Designing a minibinder for a bacterial Rrf2 family regulator

The site on this bacterial Rrf2 family transcriptional regulator poses a mixed chemical problem. Nonpolar patches lie among acidic and basic side chains, beside a proline-rich loop. A binder must cover the greasy surface without burying unpaired charges.

Target sequence: MLSKKAKYGLMAVFRLAKEYGKQPMLIVELAEQENIPRKFLEIILLELKNEGILISKMGKGGGYTLAKAPAKIKIGQVVRALDGPLAPIPCVSKTAYQPCEECVSERTCNIRLIMKQVREATTTILDSTSLADASKAKFSLSRL

Starting binder, a 65-residue minibinder that contacts the site with two helices: GNDDEDEERRQFFEQTLEDLKEQYRNLERRYRRSDDPEDKEEYRAVLRWLERQMRTLRQALRDLQ

Here is the predicted structure of the unmutated complex.
């Protein structure tokens, strides 16, 4: 499940993709346009900058822009930067890990194996979809 | 005003950093107790990600000063 932070981050980078090639966007501007709480957005943008997805211009007339063209940035890069490695169930969760008592001594648990395949399929979709693809007005995954 | 917003931001960043520290400690204990190499590698990847998250929050806090 996508975290609120990653959802906000994707909303922000979709807006930045849409405005790519224009003036850098200020945090206040981006927060207002996408209805994102500023304190969340500040951390999100700094994280994405530190991961090389965004660059910032300091001072007056500054703000944020994508570090590369939207077609060169995959959704999966953004999600992993903000949420880390994917983990579809608690016993493989990266941040809310809870051991499954039924599976603790058995590493061939069918539930874990199935959910790891779900993780792989999700990663394939996220890493084959660019910010350019997702920012189009009529974006669709119907061919899947 | 600006001072009120900066204090609210600072408190939010500090609370988030403390939450991340707790998550790091909990996951580190899980890492130490696990004997499954695949699980340990996944835990290690998340621990590295948490370290980057904490570094970013420390940077944000410095920038407020």
């Amino acid at each position: 499940m996508l975290s609120k932070k990653a959802k906000y981050g994707l909303m922000a980078v979709f807006r930045l993709a849409k405005e790519y090639g224009k003036q850098p966007m200020l945090i206040v501007e981006l927060a207002e346009q996408e209805n994102i709480p500023r304190k969340f957005l500040e951390i999100i943008l700094l994280e994405l900058k530190n991961e090389g997805i965004l660059i910032s211009k300091m001072g007056k007339g500054g703000g944020y822009t994508l570090a590369k063209a939207p077609a060169k940035i995959k959704i999966g890069q953004v999600v992993r930067a903000l949420d880390g490695p994917l983990a579809p169930i608690p016993c493989v969760s990266k941040t809310a890990y809870q051991p499954c008592e039924e599976c603790v001594s058995e590493r061939t648990c069918n539930i874990r194996l199935i959910m790891k395949q779900v993780r792989e399929a999700t990663t394939t979709i996220l890493d084959s979809t660019s910010l350019a693809d997702a920012s189009k007005a009529k974006f669709s995954l119907s061919r899947l | 005003g600006n001072d009120d917003e900066d204090e609210e931001r600072r408190q939010f960043f500090e609370q988030t950093l403390e939450d991340l520290k707790e998550q790091y400690r909990n996951l580190e204990r899980r890492y130490r107790r696990s004997d499954d190499p695949e699980d340990k590698e996944e835990y290690r990847a998340v621990l590295r990600w948490l370290e980057r998250q904490m570094r970013t929050l420390r940077q944000a806090l410095r920038d407020l000063q």

All structures and outcomes here come from computational prediction, and none is measured. Each mutant is compared with the template, meaning the best design so far, and its replacements are carried forward only if it becomes the new template.

1. Is p.Glu42Tyr with p.Ala60Leu an upgrade? Result: Yes, a large predicted upgrade, and the new template. On the binder's second helix, Tyr42 trades a salt bridge to target Arg119 for packing along the target loop from Pro85 to Pro88. Leu60 rests against target Ile43 and Leu46, which alanine hardly reached. Both plausibly bury more nonpolar surface, but their shares cannot be separated.

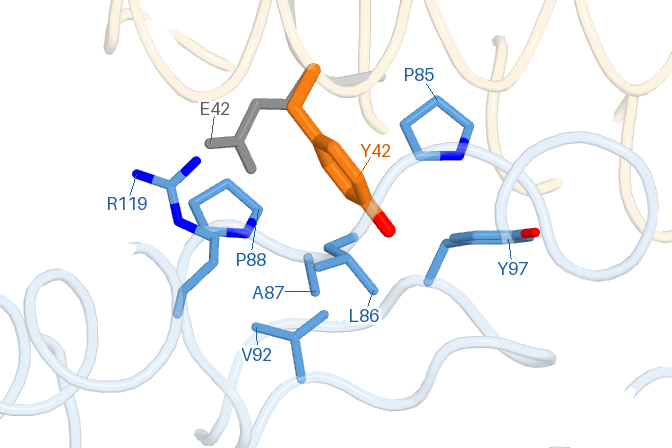
p.Glu42Tyr beside target Pro85 to Pro88 and Arg119, with the old side chain gray, the new one orange and target residues blue. The close-ups each come from a single predicted structure, whose polar contacts are dashed; the text counts only contacts that most of the models share.

2. Does the mutant with p.Asp39Ala, p.Trp49Lys and p.Leu57Asp bind more tightly than the template? Result: No; predicted binding is far weaker, with no reliable placement on the target. In the template, binder Asp39 pairs with target Arg112, Trp49 lies along the target's Arg80 to Pro85 stretch, and Leu57 covers target Ile43. Putting charges at two packing positions is a likely cause.

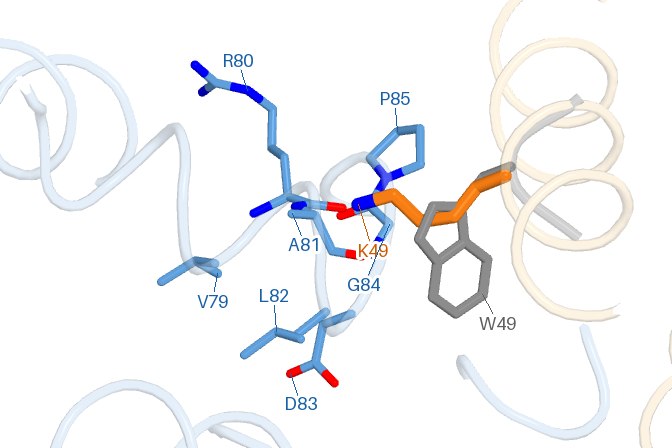
p.Trp49Lys laid onto the template's pose, beside target Val79 to Pro85.

3. Does p.Leu27Ala with p.Ala45Asp outperform the template? Result: No, they are predicted to perform alike. Binder position 27, on the first helix, has no lasting target contact with either side chain. Asp45 meets target Pro85 more fully than alanine does, without evident benefit.

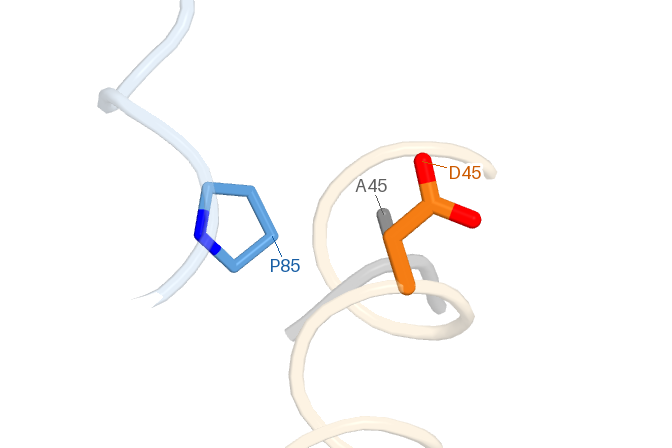
p.Ala45Asp beside target Pro85.

4. Is the mutant with p.Arg52Glu and p.Gln53His the better binder? Result: No, predicted worse. Binder Arg52 forms a salt bridge with target Glu51, whereas Glu52 sets one negative charge near another, which probably costs something. His53 also exchanges a hydrogen bond to target Lys5 for one to target Glu47.

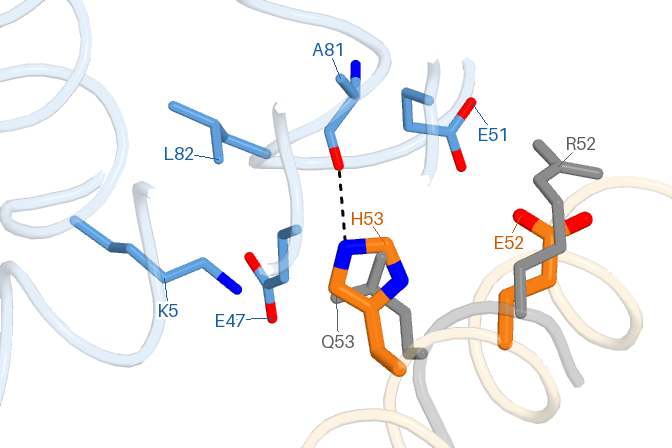
p.Gln53His and p.Arg52Glu among target Lys5, Glu47, Glu51 and Ala81.

5. Does p.Leu27Val with p.Trp49His improve recognition of the target? Result: No; predicted recognition is about the same. Binder His49 still lies on target Leu82 to Gly84 and finds new backbone hydrogen bonds there. Val27 reaches target Tyr97, while binder Gln53 loses its contacts. A smaller ring that can hydrogen-bond seems an adequate substitute at 49.

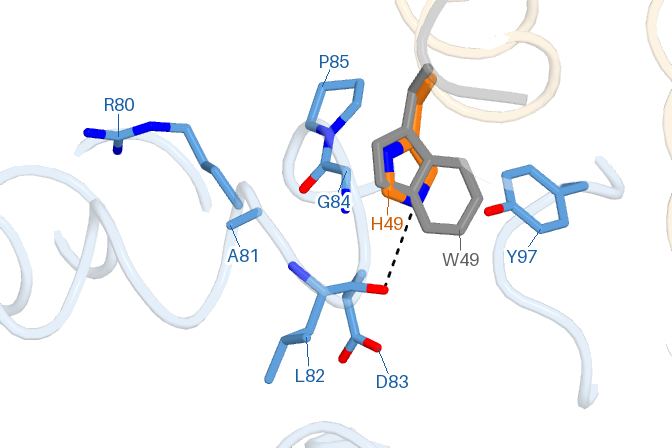
p.Trp49His along target Arg80 to Pro85.

6. What is the expected effect of p.Glu38Val with p.Thr56Arg? Result: Expected to diminish binding greatly. Binder Val38 touches target Pro88 but gives up the salt bridge to target Lys116. Arg56 gains a bridge to target Glu51, yet places a long, charged side chain over target Leu46. Crowding may explain why binder Asp39, Trp49 and Gln53 also lose polar contacts.

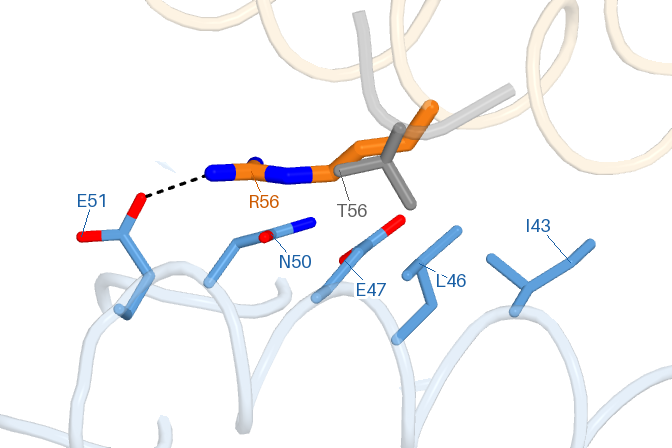
p.Thr56Arg near target Leu46, Glu47, Asn50 and Glu51.

7. Is p.Arg30His with p.Asp39Pro an upgrade? Result: No, more of a sidegrade in the prediction. Binder His30 keeps arginine's contact with target Pro99. Pro39 drops the salt bridge to target Arg112 and only grazes target Ile89. That bridge appears dispensable, which points toward the other replacements in mutant 2.

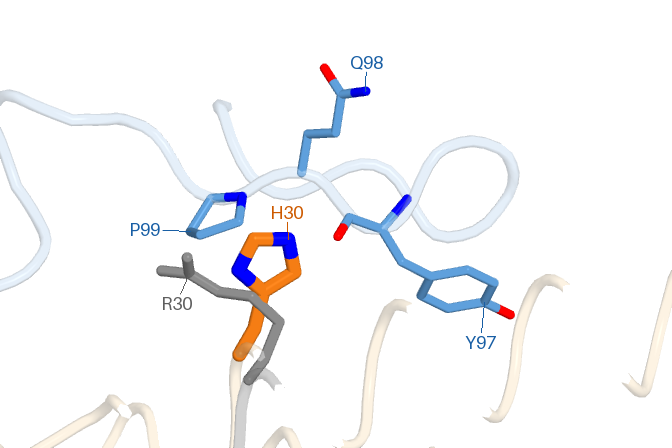
p.Arg30His beside target Tyr97, Gln98 and Pro99.

8. Does the mutant with p.Arg9Ile and p.Glu38Arg bind more tightly? Result: No, modelled binding is essentially unchanged. Binder Ile9 swaps a salt bridge to target Glu42 for packing on target Arg38 and Lys39. The new arginine at binder position 38 loses target Lys116 and finds no regular partner. Neither bridge seems essential, which casts suspicion on Arg56 in mutant 6.

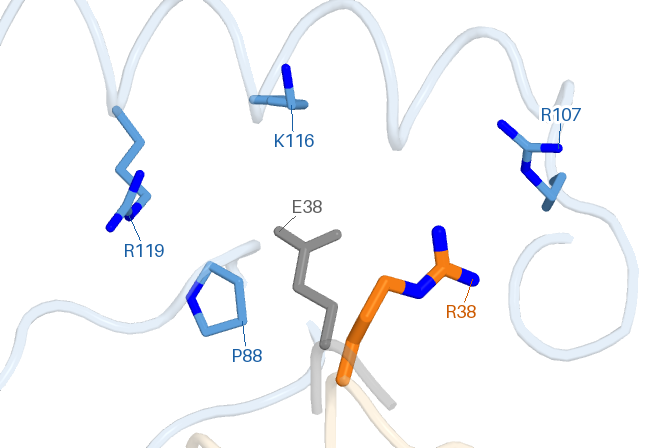
p.Glu38Arg near target Pro88, Lys116 and Arg119.

9. Does the combination of p.Phe13Trp, p.Val46Thr and p.Gln53Ser outperform the template? Result: Yes, it is predicted to outperform, and it becomes the template. On the binder's first helix, Trp13 keeps the packing on target Glu42 and Ile43 and adds a hydrogen bond to the backbone of target Lys39, which phenylalanine's ring cannot make. Thr46 stays on target Pro85. Ser53 replaces glutamine's contacts with a hydrogen bond to target Glu47. Any of the three may contribute.

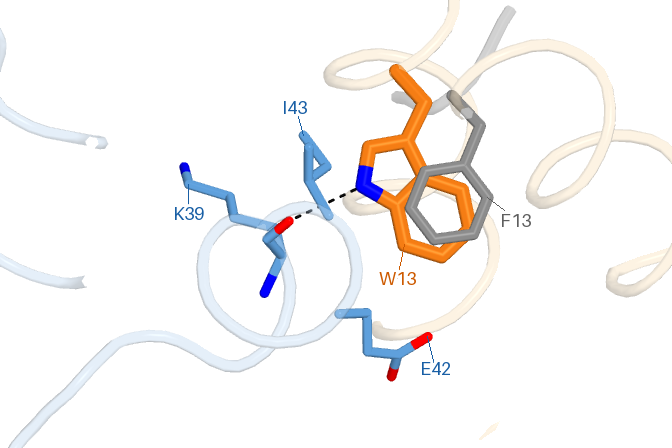
p.Phe13Trp against target Lys39, Glu42 and Ile43.

10. Is the mutant with p.Glu22Gln and p.Gln23Glu the better binder? Result: No, predicted far worse. Binder position 22 has no lasting contact before or after. Position 23 leaves target Thr95 and just brushes target Phe40 as the whole binder shifts, and binder Arg9 and Arg30 lose packing. The local contacts do not explain the shift.

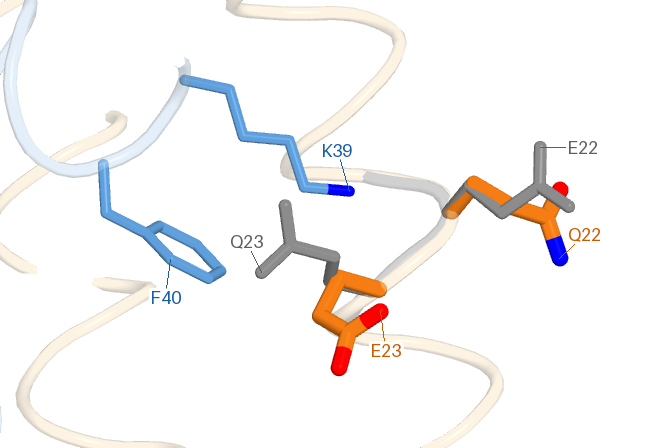
p.Gln23Glu and p.Glu22Gln with target Lys39 and Phe40, the old binder laid onto the new pose.

11. Does p.Leu27Val alone improve recognition? Result: No; predicted recognition is unaffected. In this template binder Leu27 touches target Tyr97, and the shorter valine loses that contact. As in mutants 3 and 5, position 27 seems to matter little.

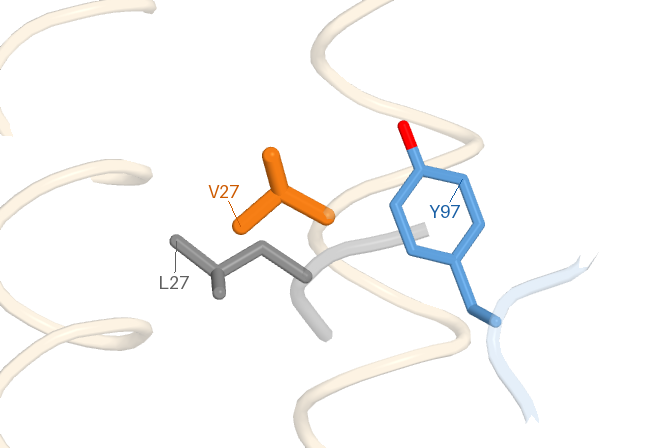
p.Leu27Val near target Tyr97.

12. What should we expect from p.Arg30Met, p.Asp35Asn and p.Leu50Met? Result: Expected to have no real effect on binding. Binder Met30 stays on target Pro99 but loses arginine's contacts with target Tyr97 and Glu106. Asn35, in the binder's loop, drops a faint contact with target Arg107, while Met50 and binder Asn26 settle against target Tyr97. Gains and losses may cancel, or all may be minor.

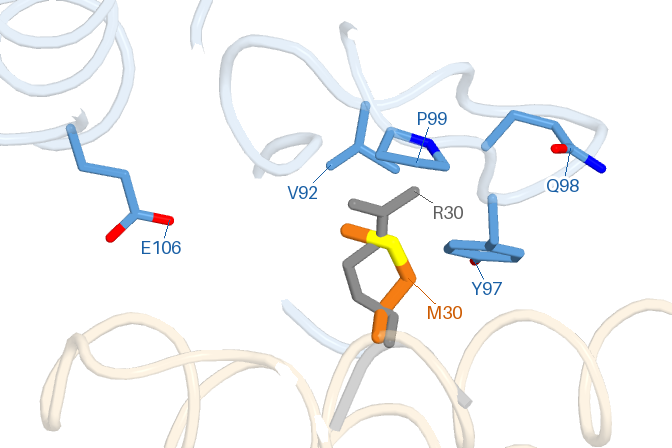
p.Arg30Met near target Tyr97, Pro99 and Glu106.

13. Is the combination of p.Trp13Tyr, p.Asn26Gln and p.Thr56Phe an upgrade? Result: No, a predicted downgrade. Binder Tyr13 hydrogen-bonds to target Glu42 but loses the backbone bond to target Lys39. Gln26 gives up slight contact with target Thr95 and Ala96. Phe56 extends to target Asn50, while binder Gln59 comes off target Leu46, suggesting that the ring is too bulky.

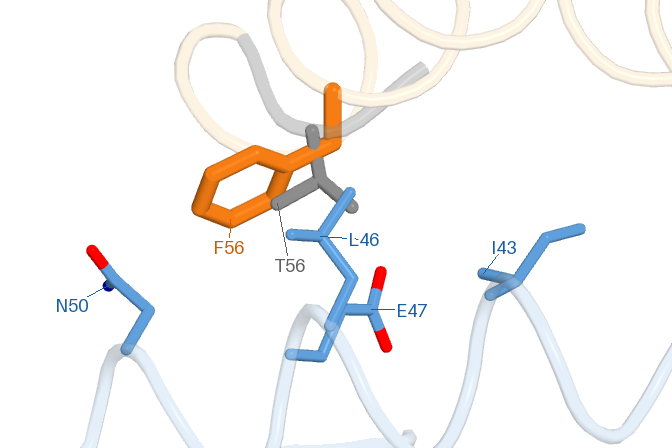
p.Thr56Phe beside target Ile43, Leu46, Glu47 and Asn50.

14. Does the mutant with p.Tyr43Phe, p.Thr46Arg and p.Thr56Phe bind more tightly? Result: No; predicted binding is much weaker. Binder position 43 has no regular contact in either form. Arg46 adds hydrogen bonds to the backbone of target Asp83 and Pro85, and Phe56 again reaches target Asn50. However, binder Arg30 and Leu60 lose some packing, so the larger side chains may prevent a close fit.

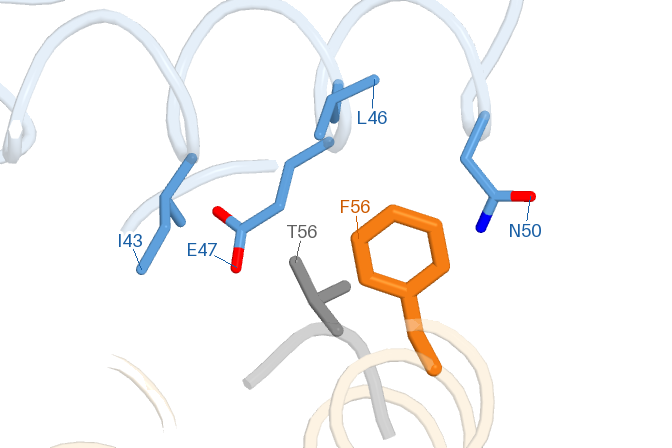
p.Thr56Phe with target Ile43, Leu46, Glu47 and Asn50.

15. Does p.Trp13Tyr with p.Leu57Trp outperform the template? Result: No, it is predicted to underperform badly. Binder Tyr13 hydrogen-bonds to target Glu42 but loses tryptophan's packing and backbone bond. Trp57 touches target Ile43, as leucine already does. Both positions share that isoleucine, so the larger ring at 57 may displace Tyr13.

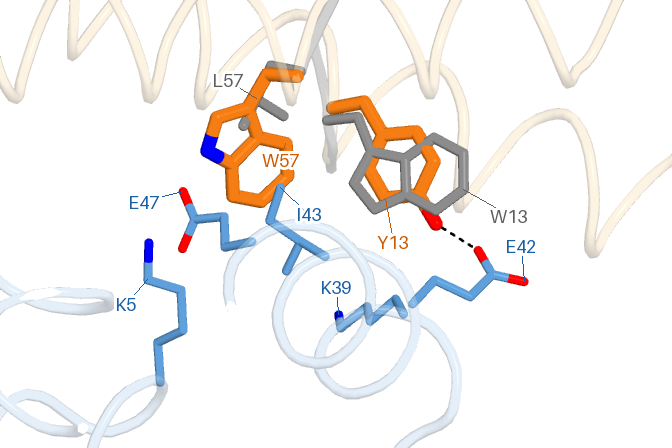
p.Trp13Tyr and p.Leu57Trp around target Lys39, Glu42 and Ile43.

16. Is the mutant with p.Glu8Val, p.Glu38Tyr and p.Ser53Asn the better binder? Result: No, predicted worse. Binder Val8 and Tyr38 give up salt bridges to target Lys39 and Lys116, although the tyrosine packs on target Pro88 and Lys116 and hydrogen-bonds to target Arg119. Asn53 switches from target Glu47 to Lys5. Since mutant 8 tolerates losing the Lys116 bridge, positions 8 and 53 are the likelier causes.

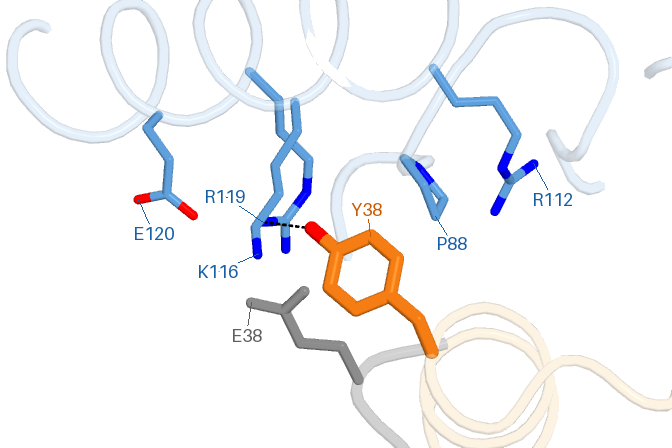
p.Glu38Tyr among target Pro88, Lys116 and Arg119.

17. Does p.Leu50Phe with p.Leu60Phe improve recognition? Result: No, predicted recognition worsens sharply. Binder Phe50 packs on target Tyr97, as methionine does harmlessly in mutant 12. Phe60 meets the same target residues as leucine: Glu42, Ile43 and Leu46. Contacts of binder Glu8, Phe12 and Trp13 break or rearrange, so the rigid rings may disturb how the first helix sits.

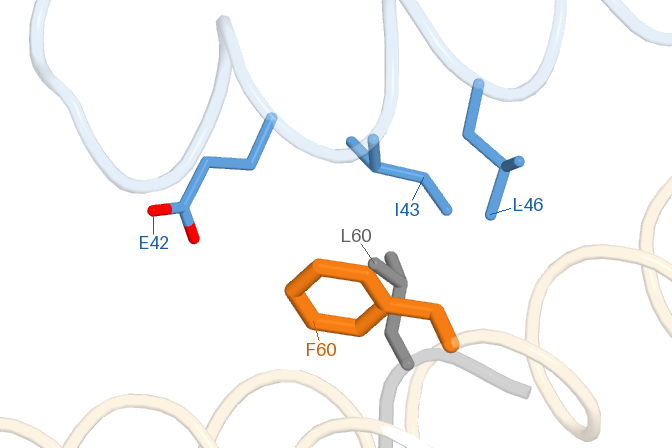
p.Leu60Phe against target Glu42, Ile43 and Leu46.

18. What is the expected effect of p.Phe12Leu with p.Gln59Ile? Result: Expected to diminish binding greatly, leaving no dependable pose. In the template, binder Phe12 lies against target Lys39 and Phe40, and Gln59 against target Leu46. Losing the aromatic contact is a plausible cause, but neither replacement is tested alone.

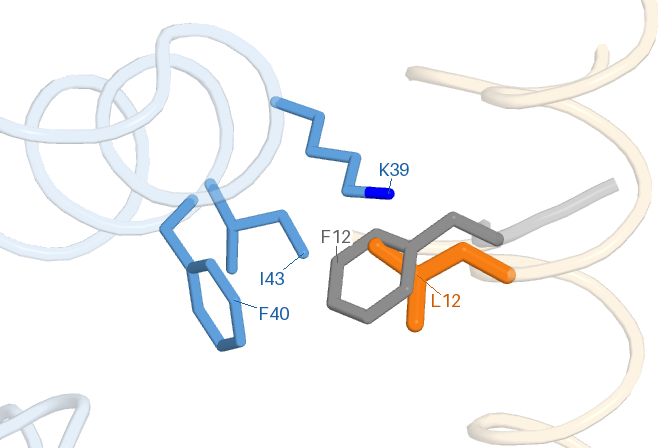
p.Phe12Leu near target Lys39, Phe40 and Ile43.

19. Is p.Thr56Val an upgrade? Result: Yes, a predicted upgrade, and the new template. Valine has threonine's shape, with a methyl in place of the hydroxyl. Binder Val56 keeps target Leu46 and Glu47 and adds target Ile43. Threonine's hydrogen bond to target Asn50 is already absent in the template, so a compact nonpolar group probably suits this spot better. Farther away, binder Glu38 gains a salt bridge to target Arg119.

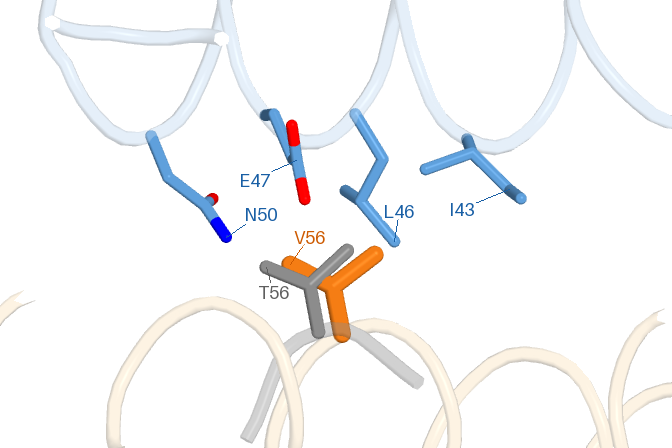
p.Thr56Val among target Ile43, Leu46, Glu47 and Asn50.

Mutant 19 is the best design overall and is predicted to bind far better than the start, with a confidently modelled interface. It carries p.Phe13Trp, p.Glu42Tyr, p.Val46Thr, p.Gln53Ser, p.Thr56Val and p.Ala60Leu.

Final sequence: GNDDEDEERRQFWEQTLEDLKEQYRNLERRYRRSDDPEDKEYYRATLRWLERSMRVLRQLLRDLQ

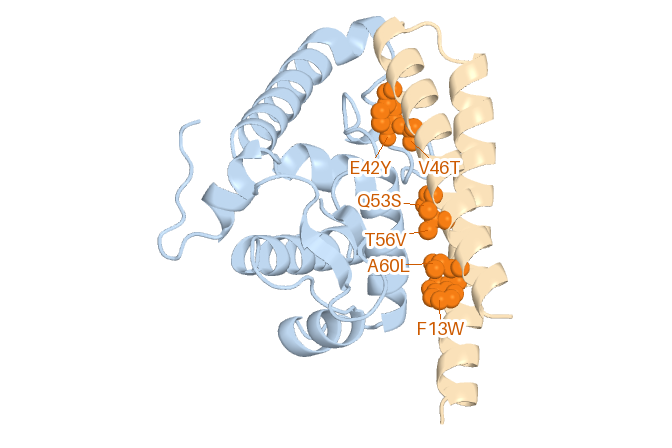
The final complex, with the target pale blue, the binder pale orange and side chains that differ from the start as orange spheres.

The predictions favor close nonpolar cover of target Ile43 and Leu46 by binder Val56, Leu57 and Leu60, with Phe12 and Trp13 continuing it over target Lys39 to Ile43. Along the target's Ala81 to Pro88 stretch, they favor rings that can also hydrogen-bond: tyrosine at binder position 42, and tryptophan or histidine at 49. Small polar side chains suit 46 and 53, and Arg52 complements target Glu51. Binder positions 9, 27, 30, 38 and 39 appear more forgiving. Only the preference for valine over threonine at 56 is isolated among the gains, so the other preferences are inferred from combined replacements.

The predictions argue against aromatic bulk at binder positions 56, 57 and 60, charges at 49, 56 and 57, an acid facing target Glu51, and removing the ring at 12. They favor side chains sized to fit the nonpolar surface over larger ones that merely add contacts.